# Mutating a minibinder against a mycobacterial SnoaL-like protein

Target, a SnoaL-like domain-containing protein (possibly just one domain) from an unclassified Mycobacterium: MDLDLVMSTLTEDPRYIAWGAPADMSPVGRQAVRSFYEDTIVKGGQWYLELDMDRIVVDDDTIVTEGVLRSLYYGADAASRGFPVDDQDGFYLLTLRMLVVWPFNADGFIRGEETYSAITTPDFLTKIAASEVPQKFRDFVGAR

Starting minibinder, 89 residues: MEIIEEILDLLENDDDIEEIIKAVEEFLESAESPEDIEELEEVKAQLIKVLGKMGDPELMIYAAAIIRLARNIRKLEKKVEEEEEEEEE

Structure prediction before any mutation:
Amino acid sequence: MDLDLVMSTLTEDPRYIAWGAPADMSPVGRQAVRSFYEDTIVKGGQWYLELDMDRIVVDDDTIVTEGVLRSLYYGADAASRGFPVDDQDGFYLLTLRMLVVWPFNADGFIRGEETYSAITTPDFLTKIAASEVPQKFRDFVGAR
Amino acid sequence: MEIIEEILDLLENDDDIEEIIKAVEEFLESAESPEDIEELEEVKAQLIKVLGKMGDPELMIYAAAIIRLARNIRKLEKKVEEEEEEEEE
């Protein structure tokens, strides 16, 4: 995974907005975005298992994706975000319907992303066995 | 064409994304004809398919490539239309 290549797709002042999420999910500026991806990708702090897209719309200055995201959460982190967990030391799979808007500037660089998500099923949060959780994610949780 | 075959092989083998992007950029620089437009559309469709299966940050790199393809295809379509109009009397 090449973080420098990912960062090269962005404008000089990218703006991320995760509507309805805590501010740490909405980094602004190249430094904040780089740190966000270092934590989530390099250190394994937020582990997206799967993004199944039902719809992709491509226009000249915008891409919109819509689909289902499956993501790993440590129980205490899920609880702190208001999700109903019964074991703060457990691990959970979070399933959300997610729409992402990718705006581009005139030169073809990504200006940021705007994310909308919703809970659309009653089994949106499922406890999973620690043996099914990547060791890198467990190590990240333990080092905090 | 050699470039399109290279791009499709790289995508199928899930090879180095930098090589894929470089090959796409080379194709965009050389594309001139209606046949090239069809091949660029096929490359774009394949990148969209890859984008639809991603669960990691490579998504951004492919998204940027897809926008470049969409914009350049439109430019080429307009250029071809203008050349056809100029050939008419």

The target site combined helical residues (L5, V6, T9, Y37), strand residues (L51, M53, I56, V58, I63, W102) and loops containing D60 and F104 to I110. The binder met it mainly with helices 3 and 4. All structures and binding effects here were computed, and none was measured. Each mutant was compared with the parent sequence, meaning the best design up to that point.

## The hydrophobic face of helices 3 and 4

The I48E mutant was predicted to bind much more weakly. In helix 3, the binder's I48 had rested against target I56 and V58, whereas the mutant could not be placed reliably. A carboxylate beside those nonpolar side chains would probably lose water without gaining a partner.

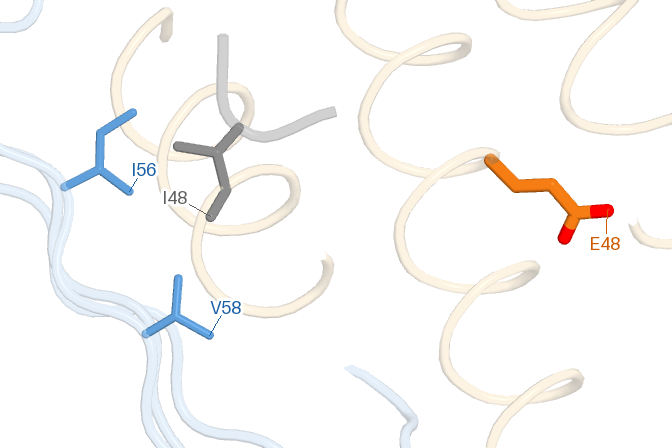
I48E overlaid on the parent's pose near target I56 and V58, with the old side chain gray, the new one orange and target residues blue. Only one of the repeated predictions is pictured each time, with dashes for its possible hydrogen bonds; some don't hold up in repeat predictions, and the text doesn't count them.

Computed binding went down sharply with I61S and I66Y together. In helix 4, I61 had covered target L5 and V6, and I66 had covered target V58 and I63. No dependable pose emerged. Serine offers little nonpolar surface and tyrosine needs more room, but either mutation could have been responsible.

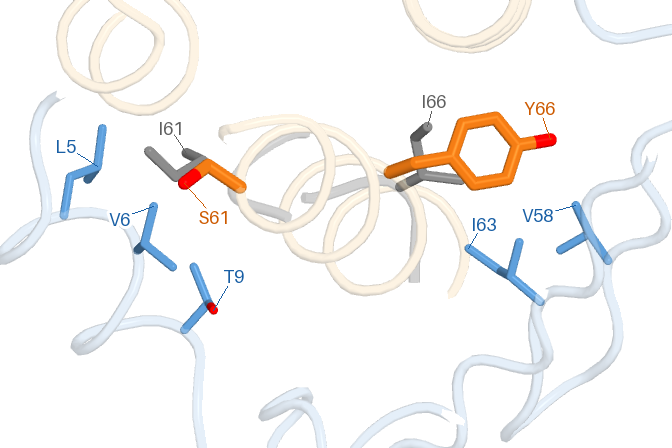
I61S and I66Y with target L5, V6, T9, V58 and I63.

I48Y was expected to be a weaker binder, and its position on the target was uncertain. Together with I48E, this suggested that target I56 and V58 suited a branched aliphatic side chain better than a charge or a large ring.

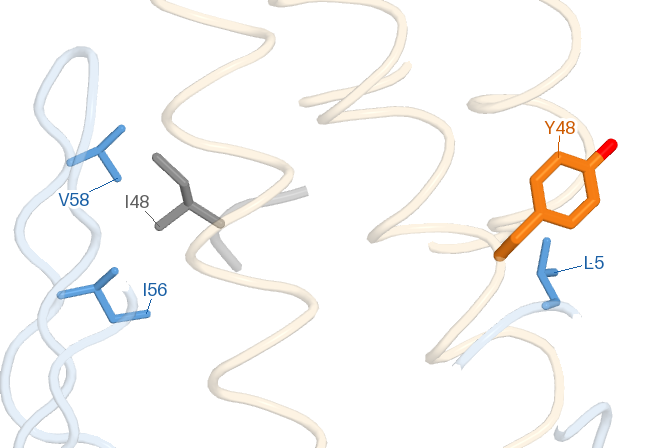
I48Y overlaid on the parent's pose beside target L5, I56 and V58.

## Helix 4 against the target's loops and helices

With R71A, the modelled interface deteriorated. The binder's R71 had hydrogen-bonded to the backbone of target D60, N105 and A106. An alanine side chain can neither reach that far nor donate such bonds, which may explain why the mutant had no well-defined placement.

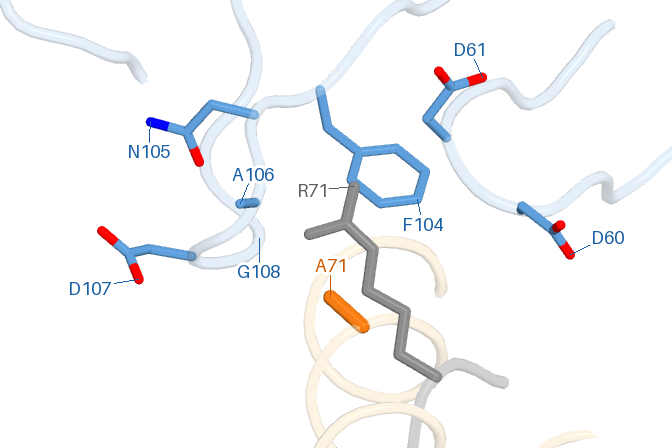
R71A near target D60, D61 and F104 to G108.

M60L was predicted to bind more tightly. Leucine kept methionine's contacts with target V6, L10, Y37 and I110 and added W102, although the binder's L59 lost touch with target M53. A branched, less flexible side chain may have fitted this hydrophobic pocket more snugly. This mutant became the parent sequence.

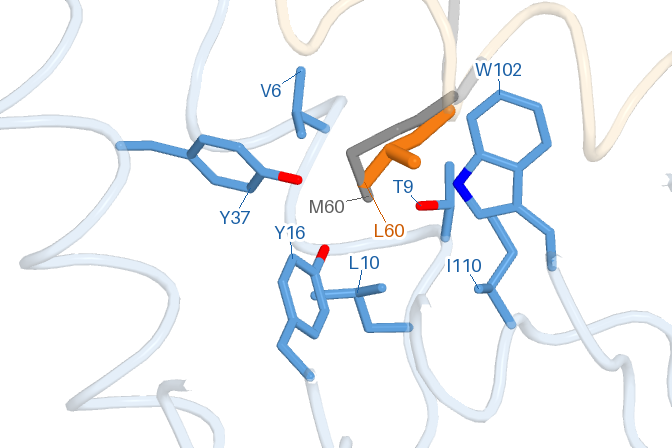
M60L among target V6, L10, Y37, W102 and I110.

For R71Y, computed binding went down. Tyrosine kept a hydrogen bond to the target's D60 backbone and lay against D60, D61, F104 and G108, but the bonds to N105 and A106 were gone. The pose also shifted, pulling the binder's P57 and L60 off target V6. Ring contacts, and new ones elsewhere, apparently did not replace arginine's hydrogen bonds.

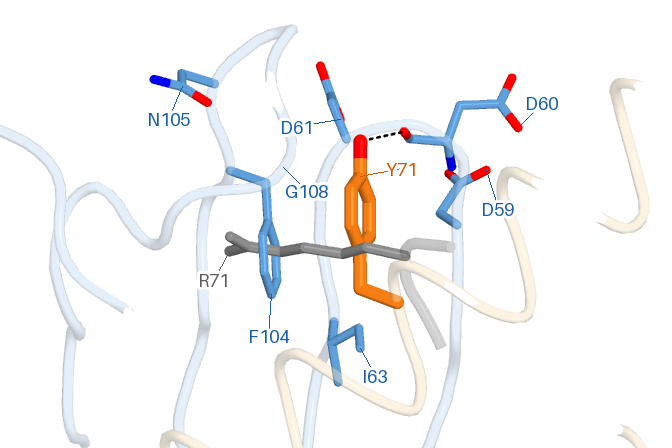
R71Y near target D60, D61, F104 and G108, with the old binder overlaid on the new pose.

Combining G52A with L60K gave what was expected to be a far weaker binder. Alanine 52, like glycine, only grazed the target. Lysine 60 formed a salt bridge with target E113 and a hydrogen bond with Y37, but gave up leucine's contacts with V6 and L10. Burying a charge in that pocket was the likelier cost, though neither mutation was tested alone.

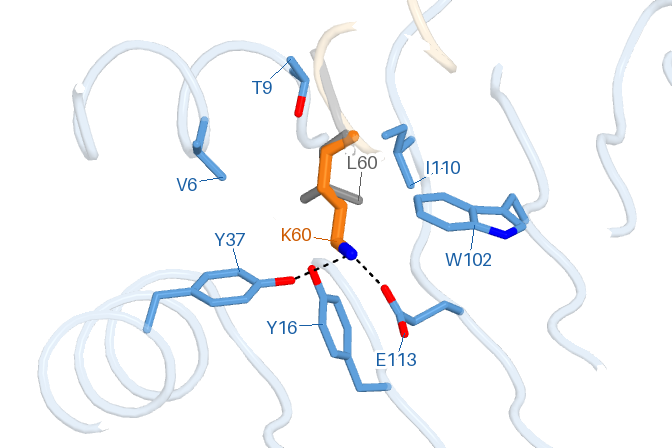
L60K with target V6, Y16, Y37, W102, I110 and E113.

The modelled interface deteriorated badly with L60F plus I61D. Leucine had filled the pocket by target W102, and isoleucine had lain against target L5, V6 and T9. The mutant found no trustworthy pose, so crowding by phenylalanine and an aspartate on a greasy surface both remained possible causes.

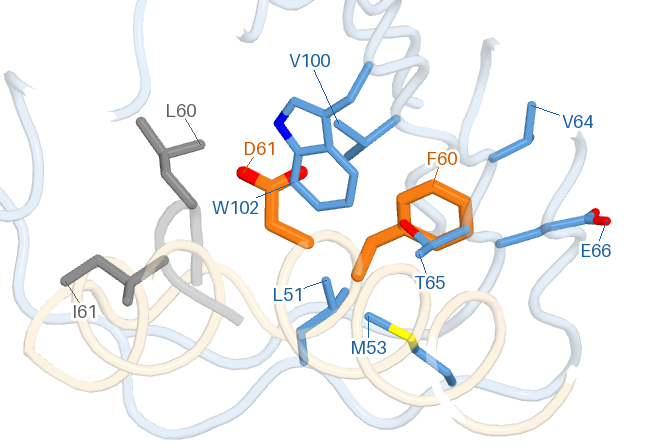
L60F and I61D overlaid on the parent's pose, with target L51, M53, V100 and W102.

R71H was predicted to bind far more weakly. Histidine kept the bond to the target's D60 backbone but lost those to N105 and A106, while the binder's R68 picked up target G108 and F109. As with alanine and tyrosine, the replacement seemed unable to bridge the loops, though the contacts did not explain why this drop was larger.

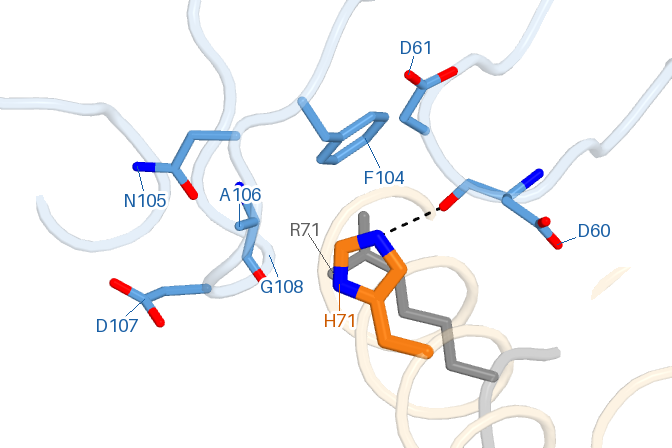
R71H beside target D60, N105, A106 and G108.

Computed binding fell steeply with I67K. Isoleucine had sat against target I63 and F104. Lysine kept F104 but left I63 for D60 and D61, hydrogen-bonding to the D60 backbone. The binder's R71 also lost its bond to target N105, and its L60 lost target W102. The new polar contact probably could not pay for the disturbed packing.

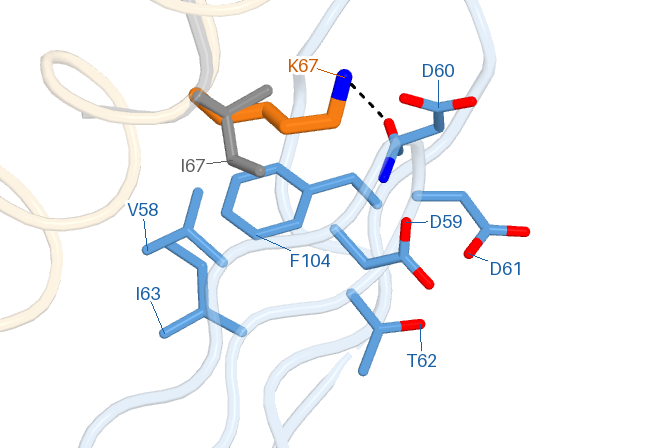
I67K among target D60, D61, I63 and F104.

I17P with L60M left computed binding essentially unchanged. In helix 2, I17 had only brushed target L5, and proline made no lasting contact, while the binder's E18 also left L5. Methionine 60 stayed in the pocket without touching target W102. The separate effects were unresolved, and the parent sequence was kept.

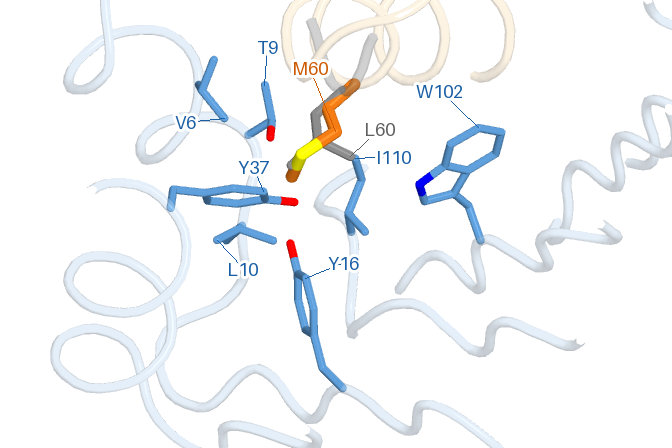
L60M with target V6, L10, Y37, W102 and I110.

The modelled interface improved with A70H. Alanine had scarcely reached target V58, whereas histidine lay against target V58 and D59 and hydrogen-bonded to target D60. A larger polar side chain seemed to suit this spot, where a hydrophobic strand ran into an acidic loop. A70H was carried forward.

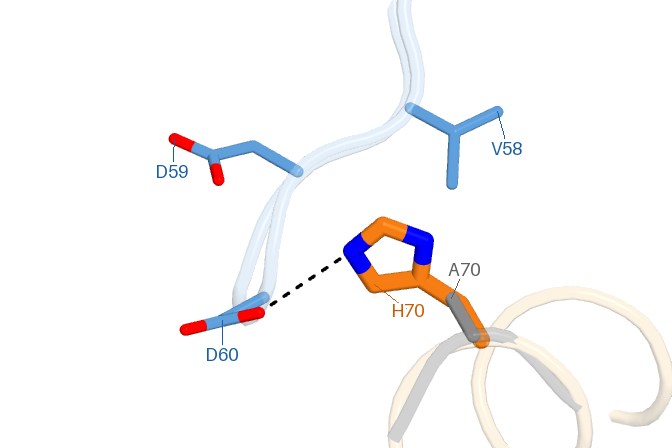
A70H beside target V58, D59 and D60.

L60M alone was predicted to bind about as tightly as the new parent sequence. Methionine touched target V6, Y37, W102 and I110, as leucine did here, and also L10. Leucine stayed, but its earlier advantage evidently did not hold in every background.

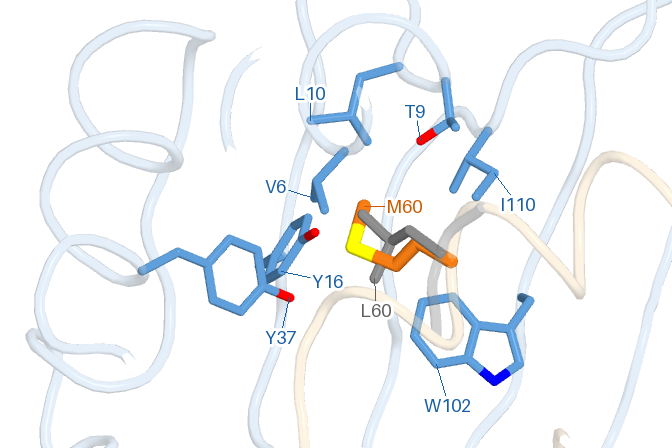
L60M amid target V6, L10, Y16, Y37, W102 and I110.

## Helix 3, the adjoining loop and the early turns of helix 4

G52R was expected to be a stronger binder. Glycine had made a backbone-to-backbone hydrogen bond with target L51. With arginine, that pairing moved to target M53, and the side chain also hydrogen-bonded to the M53 backbone and lay along M53 and I56. Its long nonpolar stem and polar tip probably served the strand well, outweighing lost contacts between binder I48 and target I56 and between binder R74 and target D60. The mutation joined the parent sequence.

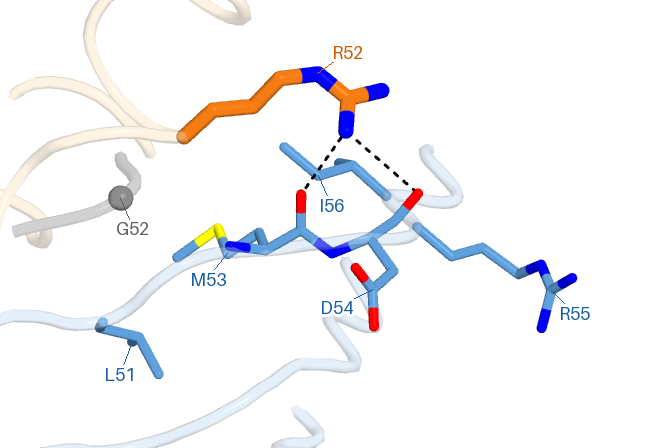
G52R along target L51, M53, D54, R55 and I56.

Computed binding went down with G55K. The binder's loop glycine had lightly touched target Y48 and L51, and lysine reached target L49 instead. Despite small packing gains elsewhere, the binder's E58 lost a hydrogen bond to the target's D2 backbone, and its H70 lost target D59.

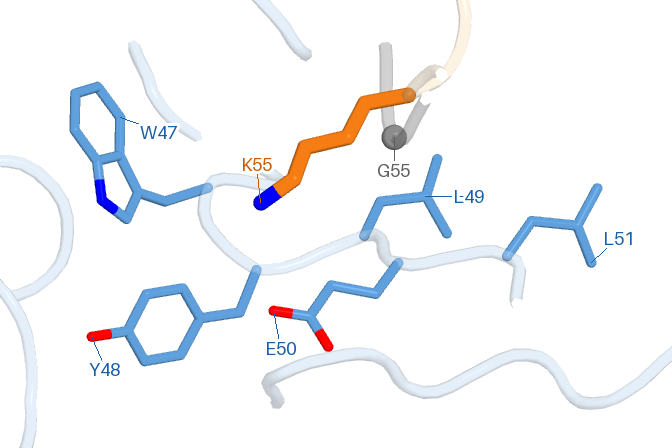
G55K near target W47 to L51.

G55L, too, was predicted to bind more weakly. Leucine settled against target L51, but the binder's own L51 left target M53, and the E58 bond was again lost. Since both charged and nonpolar replacements fell short, the loop may have needed glycine's backbone freedom.

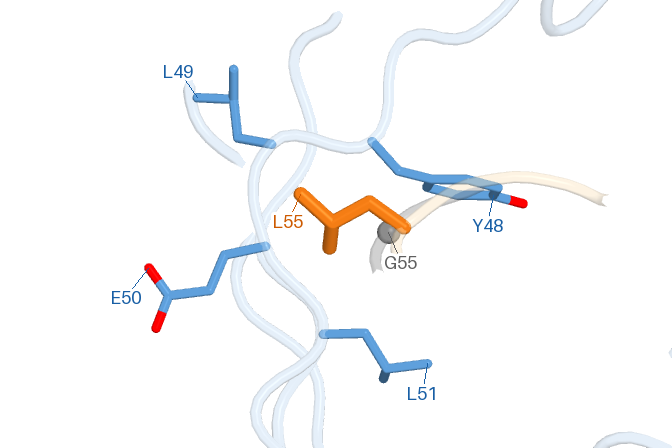
G55L beside target Y48 to L51.

With D56S and L59D together, the modelled interface improved. Aspartate 56 had just grazed target Y48, and serine had no persistent contact. Aspartate 59 touched target W102, as leucine had. The binder's L51 gained target W102 and its L60 gained target L10, while its I67 lost target D60. The contacts did not clearly explain the improvement, and neither mutation could be credited alone. Both were kept.

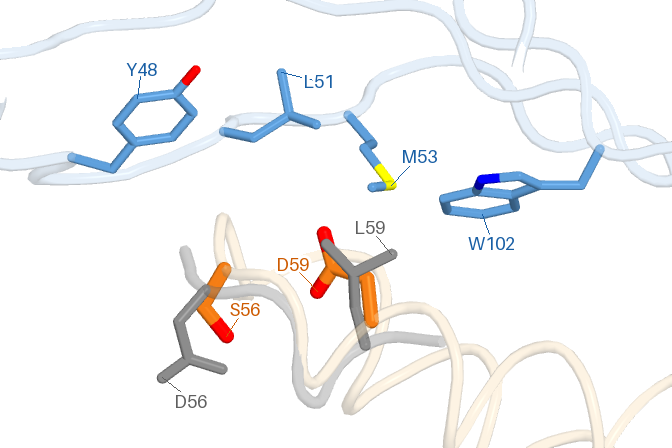
L59D and D56S with target Y48, L51, M53 and W102.

A64V made no real difference to computed binding. Valine kept alanine's contact with target T9 and added I110, and the binder's R52 gained a bond to the target's D54 backbone. However, binder L51 and D59 lost target W102, and binder L60 lost target L10. Gains and losses may have cancelled, and alanine was retained.

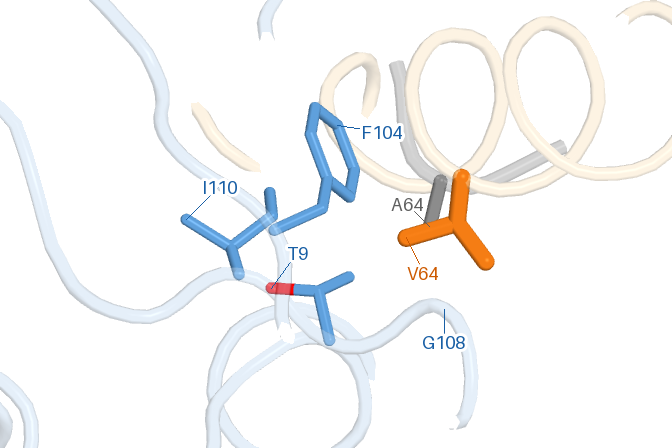
A64V among target T9, F104, G108 and I110.

## What this target wants from a binder

The best design carried G52R, D56S, L59D, M60L and A70H. It was predicted to bind much more tightly than the starting sequence, with a confidently modelled interface.

Final sequence: MEIIEEILDLLENDDDIEEIIKAVEEFLESAESPEDIEELEEVKAQLIKVLRKMGSPEDLIYAAAIIRLHRNIRKLEKKVEEEEEEEEE

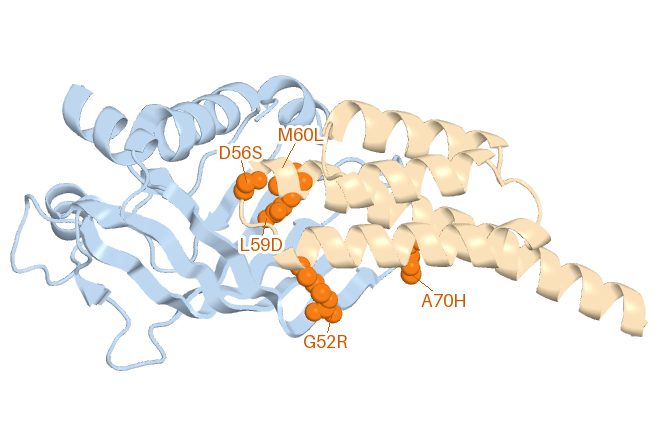
The whole final complex, with the target pale blue, the binder pale orange and side chains changed from the start as orange spheres.

The predictions favored an aliphatic core on the binder: isoleucine at 48 against target I56, leucine or methionine at 60 by target W102 and I110, and isoleucine at 67 against target I63 and F104. Isoleucines 61 and 66 also covered nonpolar patches, although they were only changed in double mutants.

Around that core, the predictions favored polar side chains with reach: arginine at 71 to bridge the target's loop backbones, histidine at 70 for target D60, and arginine at 52 along target M53. Glycine was preferred at 55, alanine or valine served at 64, and serine 56 with aspartate 59 was supported only as a pair.

The changes to avoid, by these predictions, were replacing R71 or G55, putting tyrosine at 48, and introducing charges into the core. Mutants with lysine at 60 or 67 lost computed binding even though they gained a salt bridge or hydrogen bond.